Q: The target is Group-specific protein, with this sequence: MQTKEMRLRRIQHLAYEIMDEMNLKKEPRQFDTLRLVIDNLSRAIGDLSDPLGDYSLDYIEEKVGNAHYLLFKSEKKIPFHS

The starting binder is an antibody Fv: VH: QVQLQESGPGLVKPSETLSLTCTVSGFSVNDGAKHWVRQAPGKGLEWLGVIWVNGITQYNTPFTSRLTISVDTSKNQFSLKLSSVTAADTAVYYCARTEGIIIEHWGQGTLVTVSS VL: EIVLTQSPDFQSVTPKEKVTITCRASQSIENYLHWYQQKPDQSPKLLIKHASTLESGIPSRFSGSGSGTDFTLTINSLEAEDAATYYCQQNFVTPYTFGQGTKLEIK

Modelled complex:
Amino acid sequence: MQTKEMRLRRIQHLAYEIMDEMNLKKEPRQFDTLRLVIDNLSRAIGDLSDPLGDYSLDYIEEKVGNAHYLLFKSEKKIPFHS
Amino acid sequence: QVQLQESGPGLVKPSETLSLTCTVSGFSVNDGAKHWVRQAPGKGLEWLGVIWVNGITQYNTPFTSRLTISVDTSKNQFSLKLSSVTAADTAVYYCARTEGIIIEHWGQGTLVTVSS
Amino acid sequence: EIVLTQSPDFQSVTPKEKVTITCRASQSIENYLHWYQQKPDQSPKLLIKHASTLESGIPSRFSGSGSGTDFTLTINSLEAEDAATYYCQQNFVTPYTFGQGTKLEIK
Repeated sequence: MQTKEMRLRRIQHLAYEIMDEMNLKKEPRQFDTLRLVIDNLSRAIGDLSDPLGDYSLDYIEEKVGNAHYLLFKSEKKIPFHS
Repeated sequence: QVQLQESGPGLVKPSETLSLTCTVSGFSVNDGAKHWVRQAPGKGLEWLGVIWVNGITQYNTPFTSRLTISVDTSKNQFSLKLSSVTAADTAVYYCARTEGIIIEHWGQGTLVTVSS
Repeated sequence: EIVLTQSPDFQSVTPKEKVTITCRASQSIENYLHWYQQKPDQSPKLLIKHASTLESGIPSRFSGSGSGTDFTLTINSLEAEDAATYYCQQNFVTPYTFGQGTKLEIK
């Protein structure tokens, strides 16, 4: 069973892993990959910030999940959403 | 080579504060999320909490009021404080760090006994 | 909190035989399930990442499978040094949780 609290905790967890990965000292990432990460996170923030409160946890989970996958895909082995 | 080493008193009195330090070598303490895990004698592993690179902490539910995890970047260390201990807190305490998103690097563990 | 339940708690096994250990999660954790081996008086050692990916330096007799809620660790031809306690662990969300452990002994 997943409650709204659990879904939000999952989104937060993914965001913290993205944050830590982006702060590691390592070789520069491909610009196109970073563009897609920023695009997905911006879409999630945009939806969450709807003035009428009409955001979708499904959409936010998808976008944060996409950003996470782009950074960790060799570990996760999960294909892109289509 | 990445190494983590726990240090601190092996004996702590009930009601006092258990305090441990993990010294990190081979990489910066700020590289990766830092965890504490414990194991009571003859029992399983119990995750205590994490401190993320930005300093945000998350603790396992039974410990939210008693546990503090902190980082000292200048000494390349992170630490654990567990207040108001009882005999139930007797355990081997491990510090650990993620590689990527998975806990991969563990200290050797240090036994802390809570006893009068 | 996500509860991981392992089976069996204990198993005594003849060398060269196949061993299967299961881990069941109380809700879907996708493939965010990892396996650790712990020998007496040692810290845990990562064996399997993301349900099925073998960690570097781990013998190929170890394998993992599953996703969602049901996961399996398999040792295809048990060796004497495989006597240990095995834990599954999830990092899908905090708090991270471990299974209760499965102790393997050699007959």

Where do they meet?

A: Mostly along target helices. Numbering is sequential along each chain; H: and L: mark the binder's heavy and light chains, and target residues have no prefix. In CDR-H2, H:W52 lies against H13, Y16, E17, M19 and D20. CDR-H3 reaches E17 and F72, while the light chain covers M6, R9, R10 and H13. Every structure and outcome here is predicted, and none is measured.

Q: How does the H:N54S variant compare with the start?

A: It is predicted to bind more tightly and becomes the parent sequence, on which new replacements are made. This CDR-H2 serine keeps asparagine's contact with M19 and adds a backbone hydrogen bond to D20. Its smaller size may let the loop settle closer.

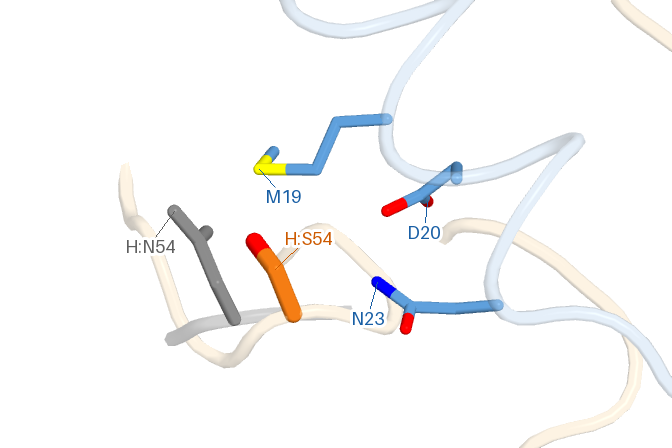
H:N54S beside M19, D20 and N23, with the old side chain gray, the new one orange and target residues blue. Dashes in these pictures mark polar contacts in a single prediction; the text counts only contacts that most of the models share.

Q: Would H:W52Y+H:S54R strengthen binding?

A: No, predicted binding weakens greatly. Tyrosine touches M19 but misses tryptophan's contacts with H13 and E17, while arginine leaves M19 and D20 for N23. The salt bridge between L:E30 and R10 also disappears.

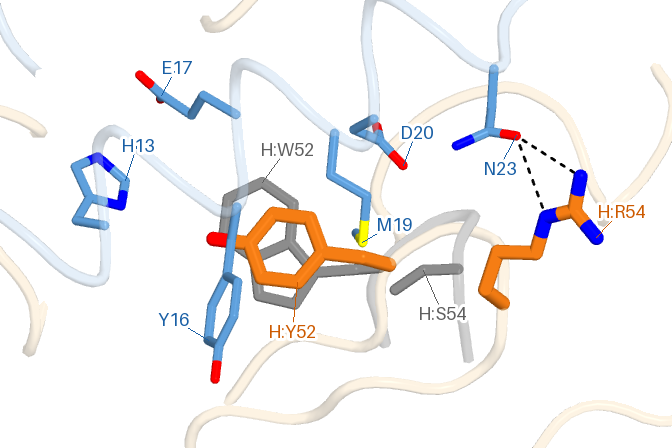
H:W52Y+H:S54R with H13, Y16, E17, M19, D20 and N23.

Q: Does H:Q58M+L:F92K bind less well than the parent sequence?

A: Yes, far less well in the prediction, with no reliable placement on the target. Methionine cannot reproduce the hydrogen bond from H:Q58 in CDR-H2 to Q12. In CDR-L3, lysine would put a positive charge where phenylalanine rests against the positive R10. Either could matter.

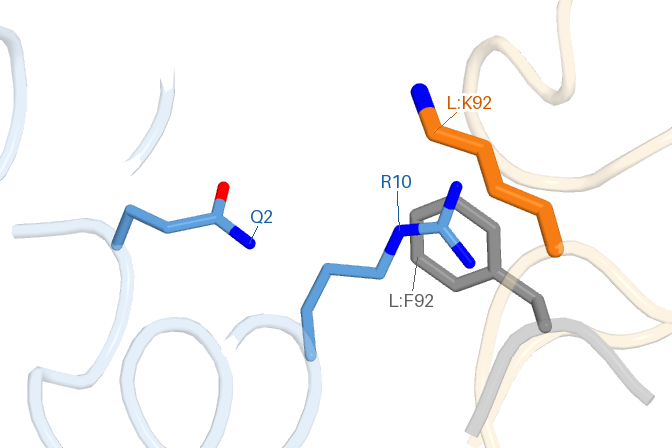
L:F92K with Q2 and R10.

Q: How does H:W52H+L:V93R compare?

A: Computed binding is much weaker, and the complex is uncertain. Histidine offers less surface than tryptophan, and arginine replaces a CDR-L3 valine touching M6 and R9. Lost packing and charge repulsion are both plausible causes.

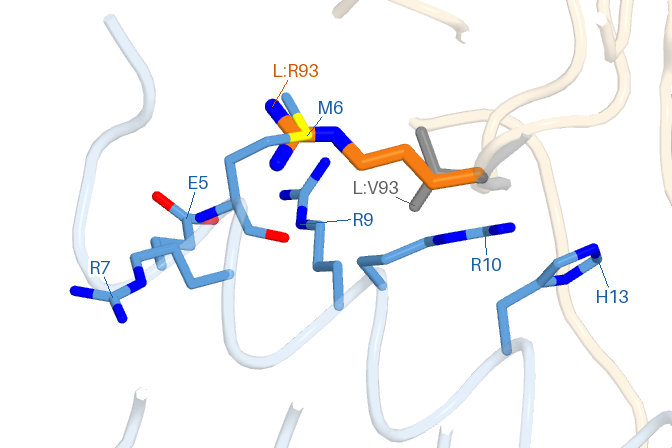
L:V93R, overlaid on the parent's pose, near M6, R7, R9 and R10.

Q: With L:Q27S+L:Y96Q, would binding get stronger?

A: No, it is expected to fall sharply. L:Q27 in CDR-L1 rests on M6 and L:Y96 in CDR-L3 on H13, whereas their replacements only graze those residues. The smaller side chains probably leave both patches poorly covered.

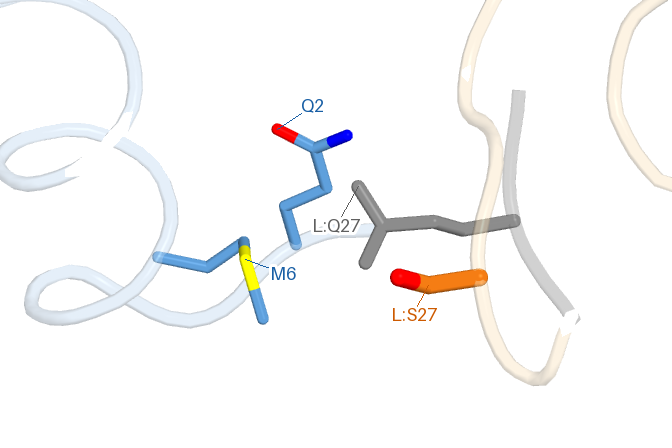
L:Q27S with Q2 and M6.

Q: Does H:S54R alone bind less well?

A: Yes, its predicted binding is weaker. Arginine forms a hydrogen bond to N23 but gives up serine's contacts with M19 and D20. New contacts from H:D31 to L24 and H:W52 to M19 apparently do not compensate. A long, charged side chain seems a poor fit here.

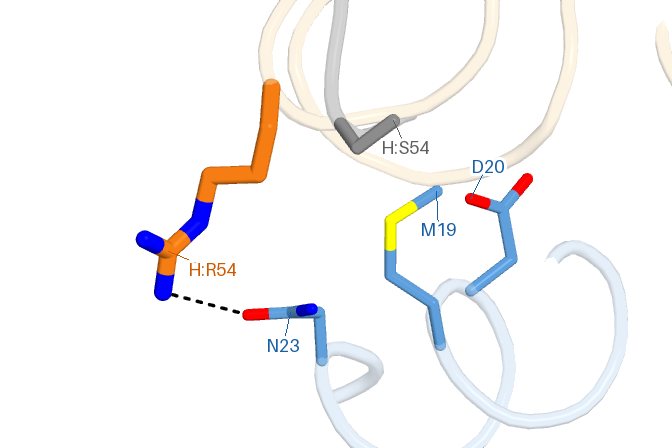
H:S54R with M19, D20 and N23.

Q: How does H:W52Y+H:E104A bind?

A: Much more weakly, as modelled. Tyrosine again loses H13 and E17, and the light chain's contacts shift: L:Y96 bonds to H13 in place of L:N91, and L:V93 leaves M6. Neither residue at H:104 in CDR-H3 consistently touches the target, so any effect there is presumably indirect.

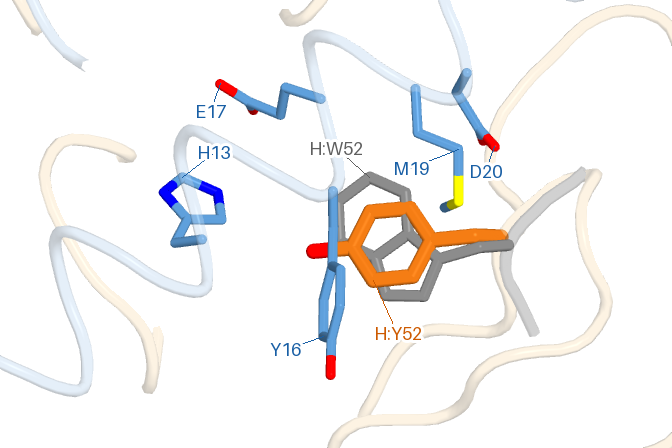
H:W52Y with H13, Y16, E17, M19 and D20.

Q: Would H:W52Y+H:I101Y tighten binding?

A: No, predicted binding drops steeply. Besides shrinking the ring at H:52, this puts a bulkier residue where H:I101 in CDR-H3 meets E17 and F72. No dependable structure emerges, so contacts cannot apportion the loss.

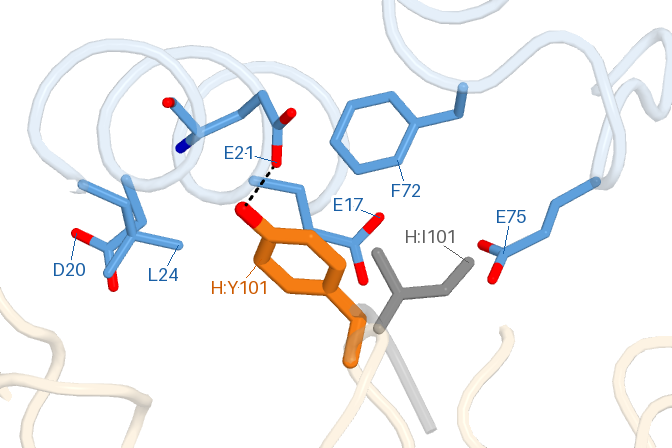
H:I101Y with E17, D20, E21 and F72.

Q: Is H:W52D+H:V53Y a weaker binder than the parent sequence?

A: Yes, far weaker by prediction, with no trustworthy bound arrangement. Aspartate removes the aromatic surface and would bring negative charge near E17 and D20. Tyrosine might also crowd the spot where H:V53 touches D20 and bonds to it through the backbone.

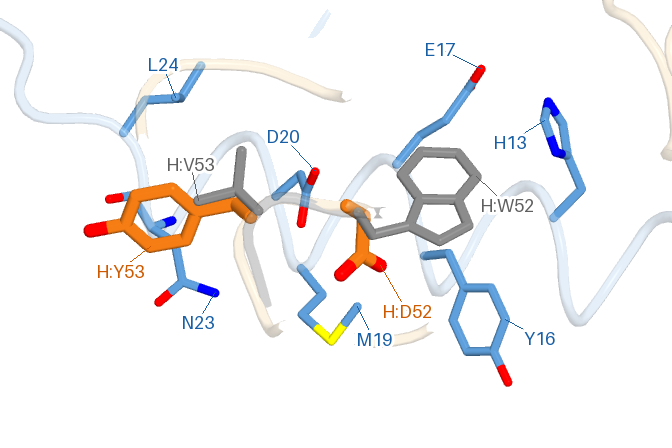
H:W52D+H:V53Y, overlaid on the parent's pose, near H13, Y16, E17 and D20.

Q: How does L:Q27F+L:Y32T compare?

A: It is predicted to bind more tightly and becomes the parent sequence. Both positions lie in CDR-L1. Phenylalanine keeps the M6 contact, and its nonpolar ring may suit methionine better than glutamine does. Threonine only brushes R10, losing tyrosine's packing there and its hydrogen bond to K76. The contacts alone do not explain the gain, and neither replacement can be credited separately.

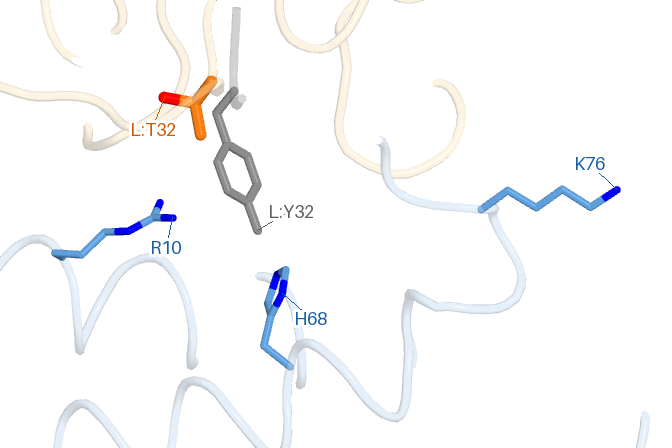
L:Y32T with R10, H68 and K76.

Q: If the binder carried H:S54T+H:I101R, would it bind more strongly?

A: Yes, computed binding improves, and this pair is carried forward too. Threonine loses the D20 bond but touches both M19 and N23. Arginine keeps isoleucine's contacts with E17 and F72, and its charge may complement E17. Elsewhere, H:W52 gains M19, and backbone hydrogen bonds form from L:F92 to H13 and L:T94 to R9. Either replacement, or both, could be responsible.

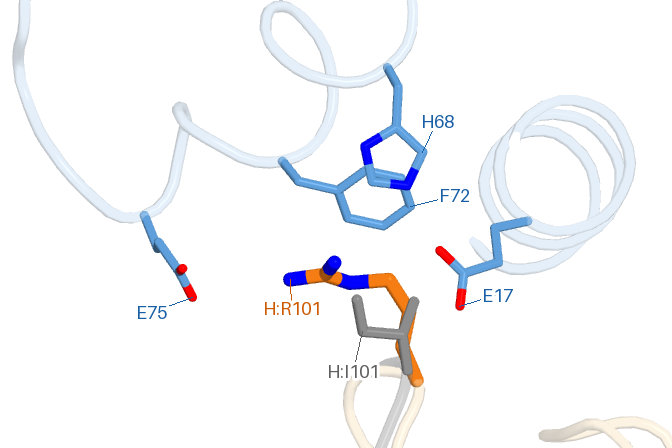
H:I101R with E17, H68, F72 and E75.

Q: Does H:W52Y alone bind less well than this parent sequence?

A: Yes, it is predicted to. Tyrosine retains Y16, M19 and D20 but loses H13 and E17, and hydrogen bonds from L:F92 and L:Y96 to H13 and from L:T94 to R9 vanish. Tryptophan's larger ring seems to span the site and help keep the light chain seated.

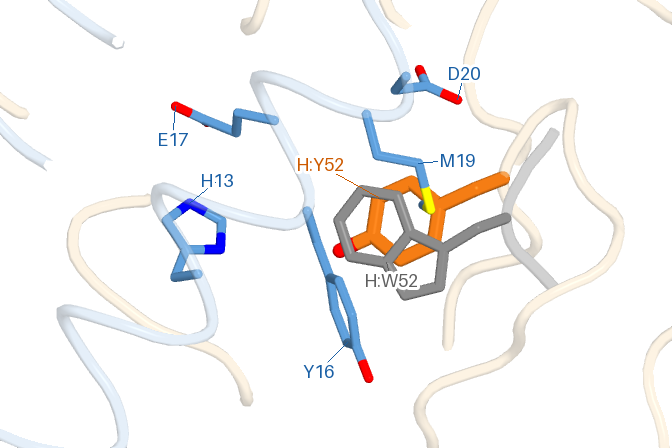
H:W52Y beside H13, Y16, E17, M19 and D20.

Q: How does H:T54N+H:R101I, restoring two starting residues, bind?

A: More weakly, by prediction. Asparagine loses N23, while isoleucine still touches E17 and F72 but offers no complementary charge. L:F92 and L:Y96 lose their bonds to H13, and new ones from H:A33 to D20 and L:H50 to the E75 backbone apparently fall short of replacing them.

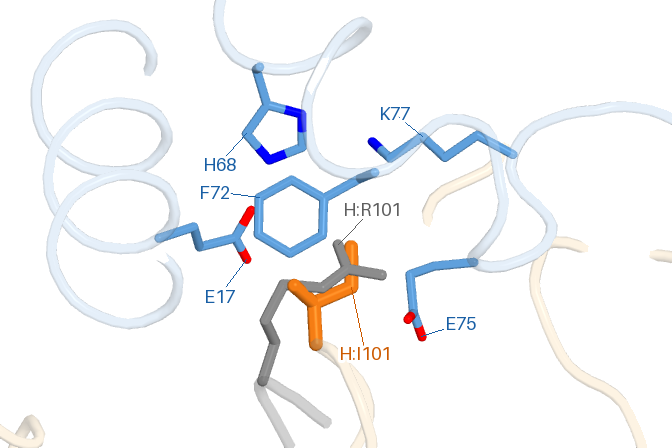
H:R101I with E17, H68, F72, E75 and K77.

Q: Would H:T54N+L:F27Q make binding stronger?

A: No, it is expected to weaken greatly, and the binder's position becomes uncertain. In the parent sequence, H:T54 touches M19 and N23, and L:F27 touches Q2 and M6. Putting polar amides at both ends of the site may loosen the whole interface.

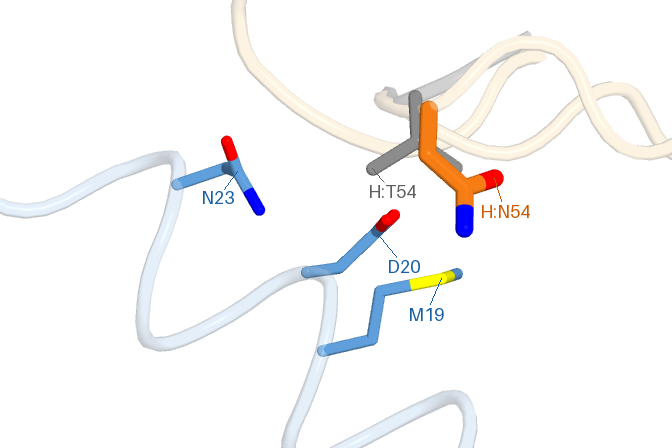
H:T54N, overlaid on the parent's pose, with M19, D20 and N23.

Q: Does L:V93L bind less well?

A: No, predicted binding is about the same, and the parent sequence keeps valine. Both residues contact M6, R9 and R10, which suggests room for a slightly larger nonpolar side chain without any benefit from it.

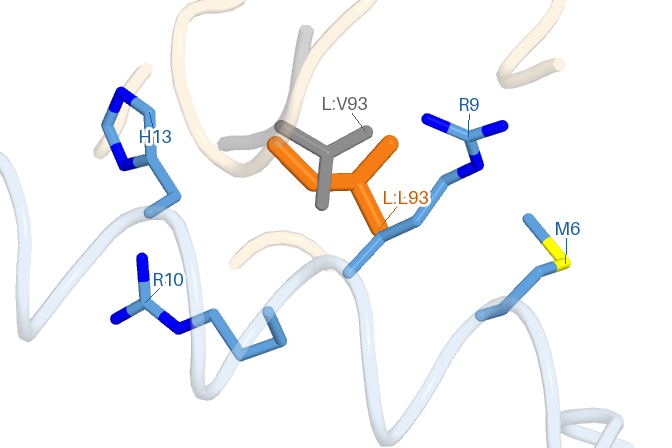
L:V93L with M6, R9, R10 and H13.

Q: How does H:I56L+L:P95M compare?

A: Modelled binding is much weaker, and the binder sits differently. H:I56 in CDR-H2 lies against Y16 and M19, whereas leucine meets N23 instead. L:P95 only skims R9, and methionine makes no lasting contact. Isoleucine's branching may matter for fit, or proline's rigidity for the shape of CDR-L3.

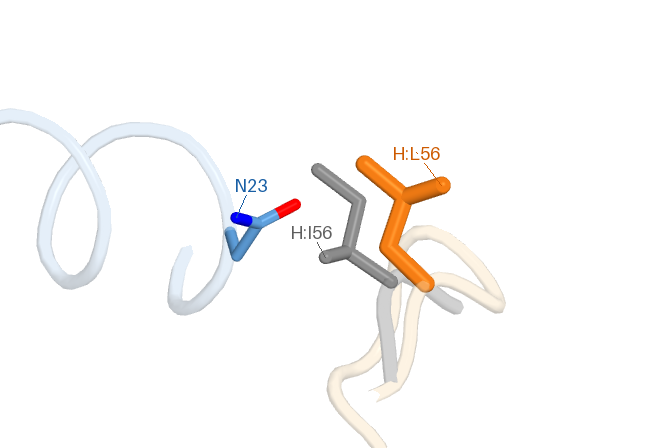
H:I56L near N23, with the old binder overlaid on the new pose.

Q: Which design is best overall?

A: The one carrying H:N54T+H:I101R+L:Q27F+L:Y32T. It is predicted to bind far better than the start, with a confidently modelled interface. Its sequence is: VH: QVQLQESGPGLVKPSETLSLTCTVSGFSVNDGAKHWVRQAPGKGLEWLGVIWVTGITQYNTPFTSRLTISVDTSKNQFSLKLSSVTAADTAVYYCARTEGRIIEHWGQGTLVTVSS VL: EIVLTQSPDFQSVTPKEKVTITCRASFSIENTLHWYQQKPDQSPKLLIKHASTLESGIPSRFSGSGSGTDFTLTINSLEAEDAATYYCQQNFVTPYTFGQGTKLEIK

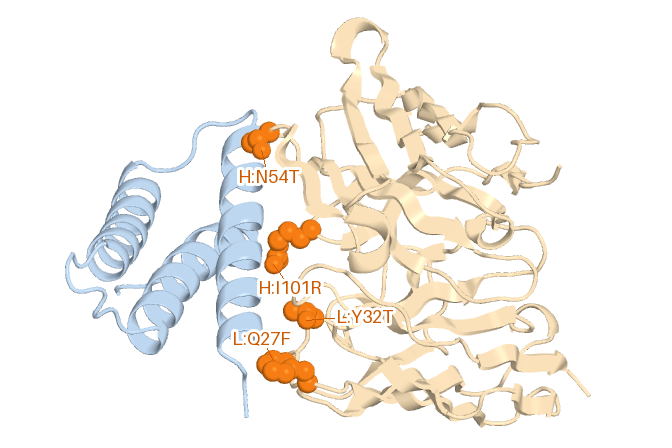
The whole final complex, with the target pale blue, the binder pale orange and side chains that differ from the start as orange spheres.

Q: What does this target want from a binder?

A: The predictions favor tryptophan at H:52, spanning H13 to D20, and a small hydroxyl-bearing residue at H:54 beside M19. Around them, H:V53 holds D20, H:I56 covers Y16 and M19, and H:Q58 bonds to Q12. In CDR-L3, the favored design keeps aromatic L:F92 on R10 and L:Y96 on H13, with valine or leucine acceptable at L:93. Arginine at H:101 near E17, phenylalanine at L:27 on M6 and threonine at L:32 are also favored, though only on the evidence of paired replacements.

The predictions argue most directly against tyrosine at H:52 and arginine at H:54. Less certainly, they discourage other smaller or acidic residues at H:52, positive charges facing R9 and R10, and disturbing H:I56 and L:P95 together.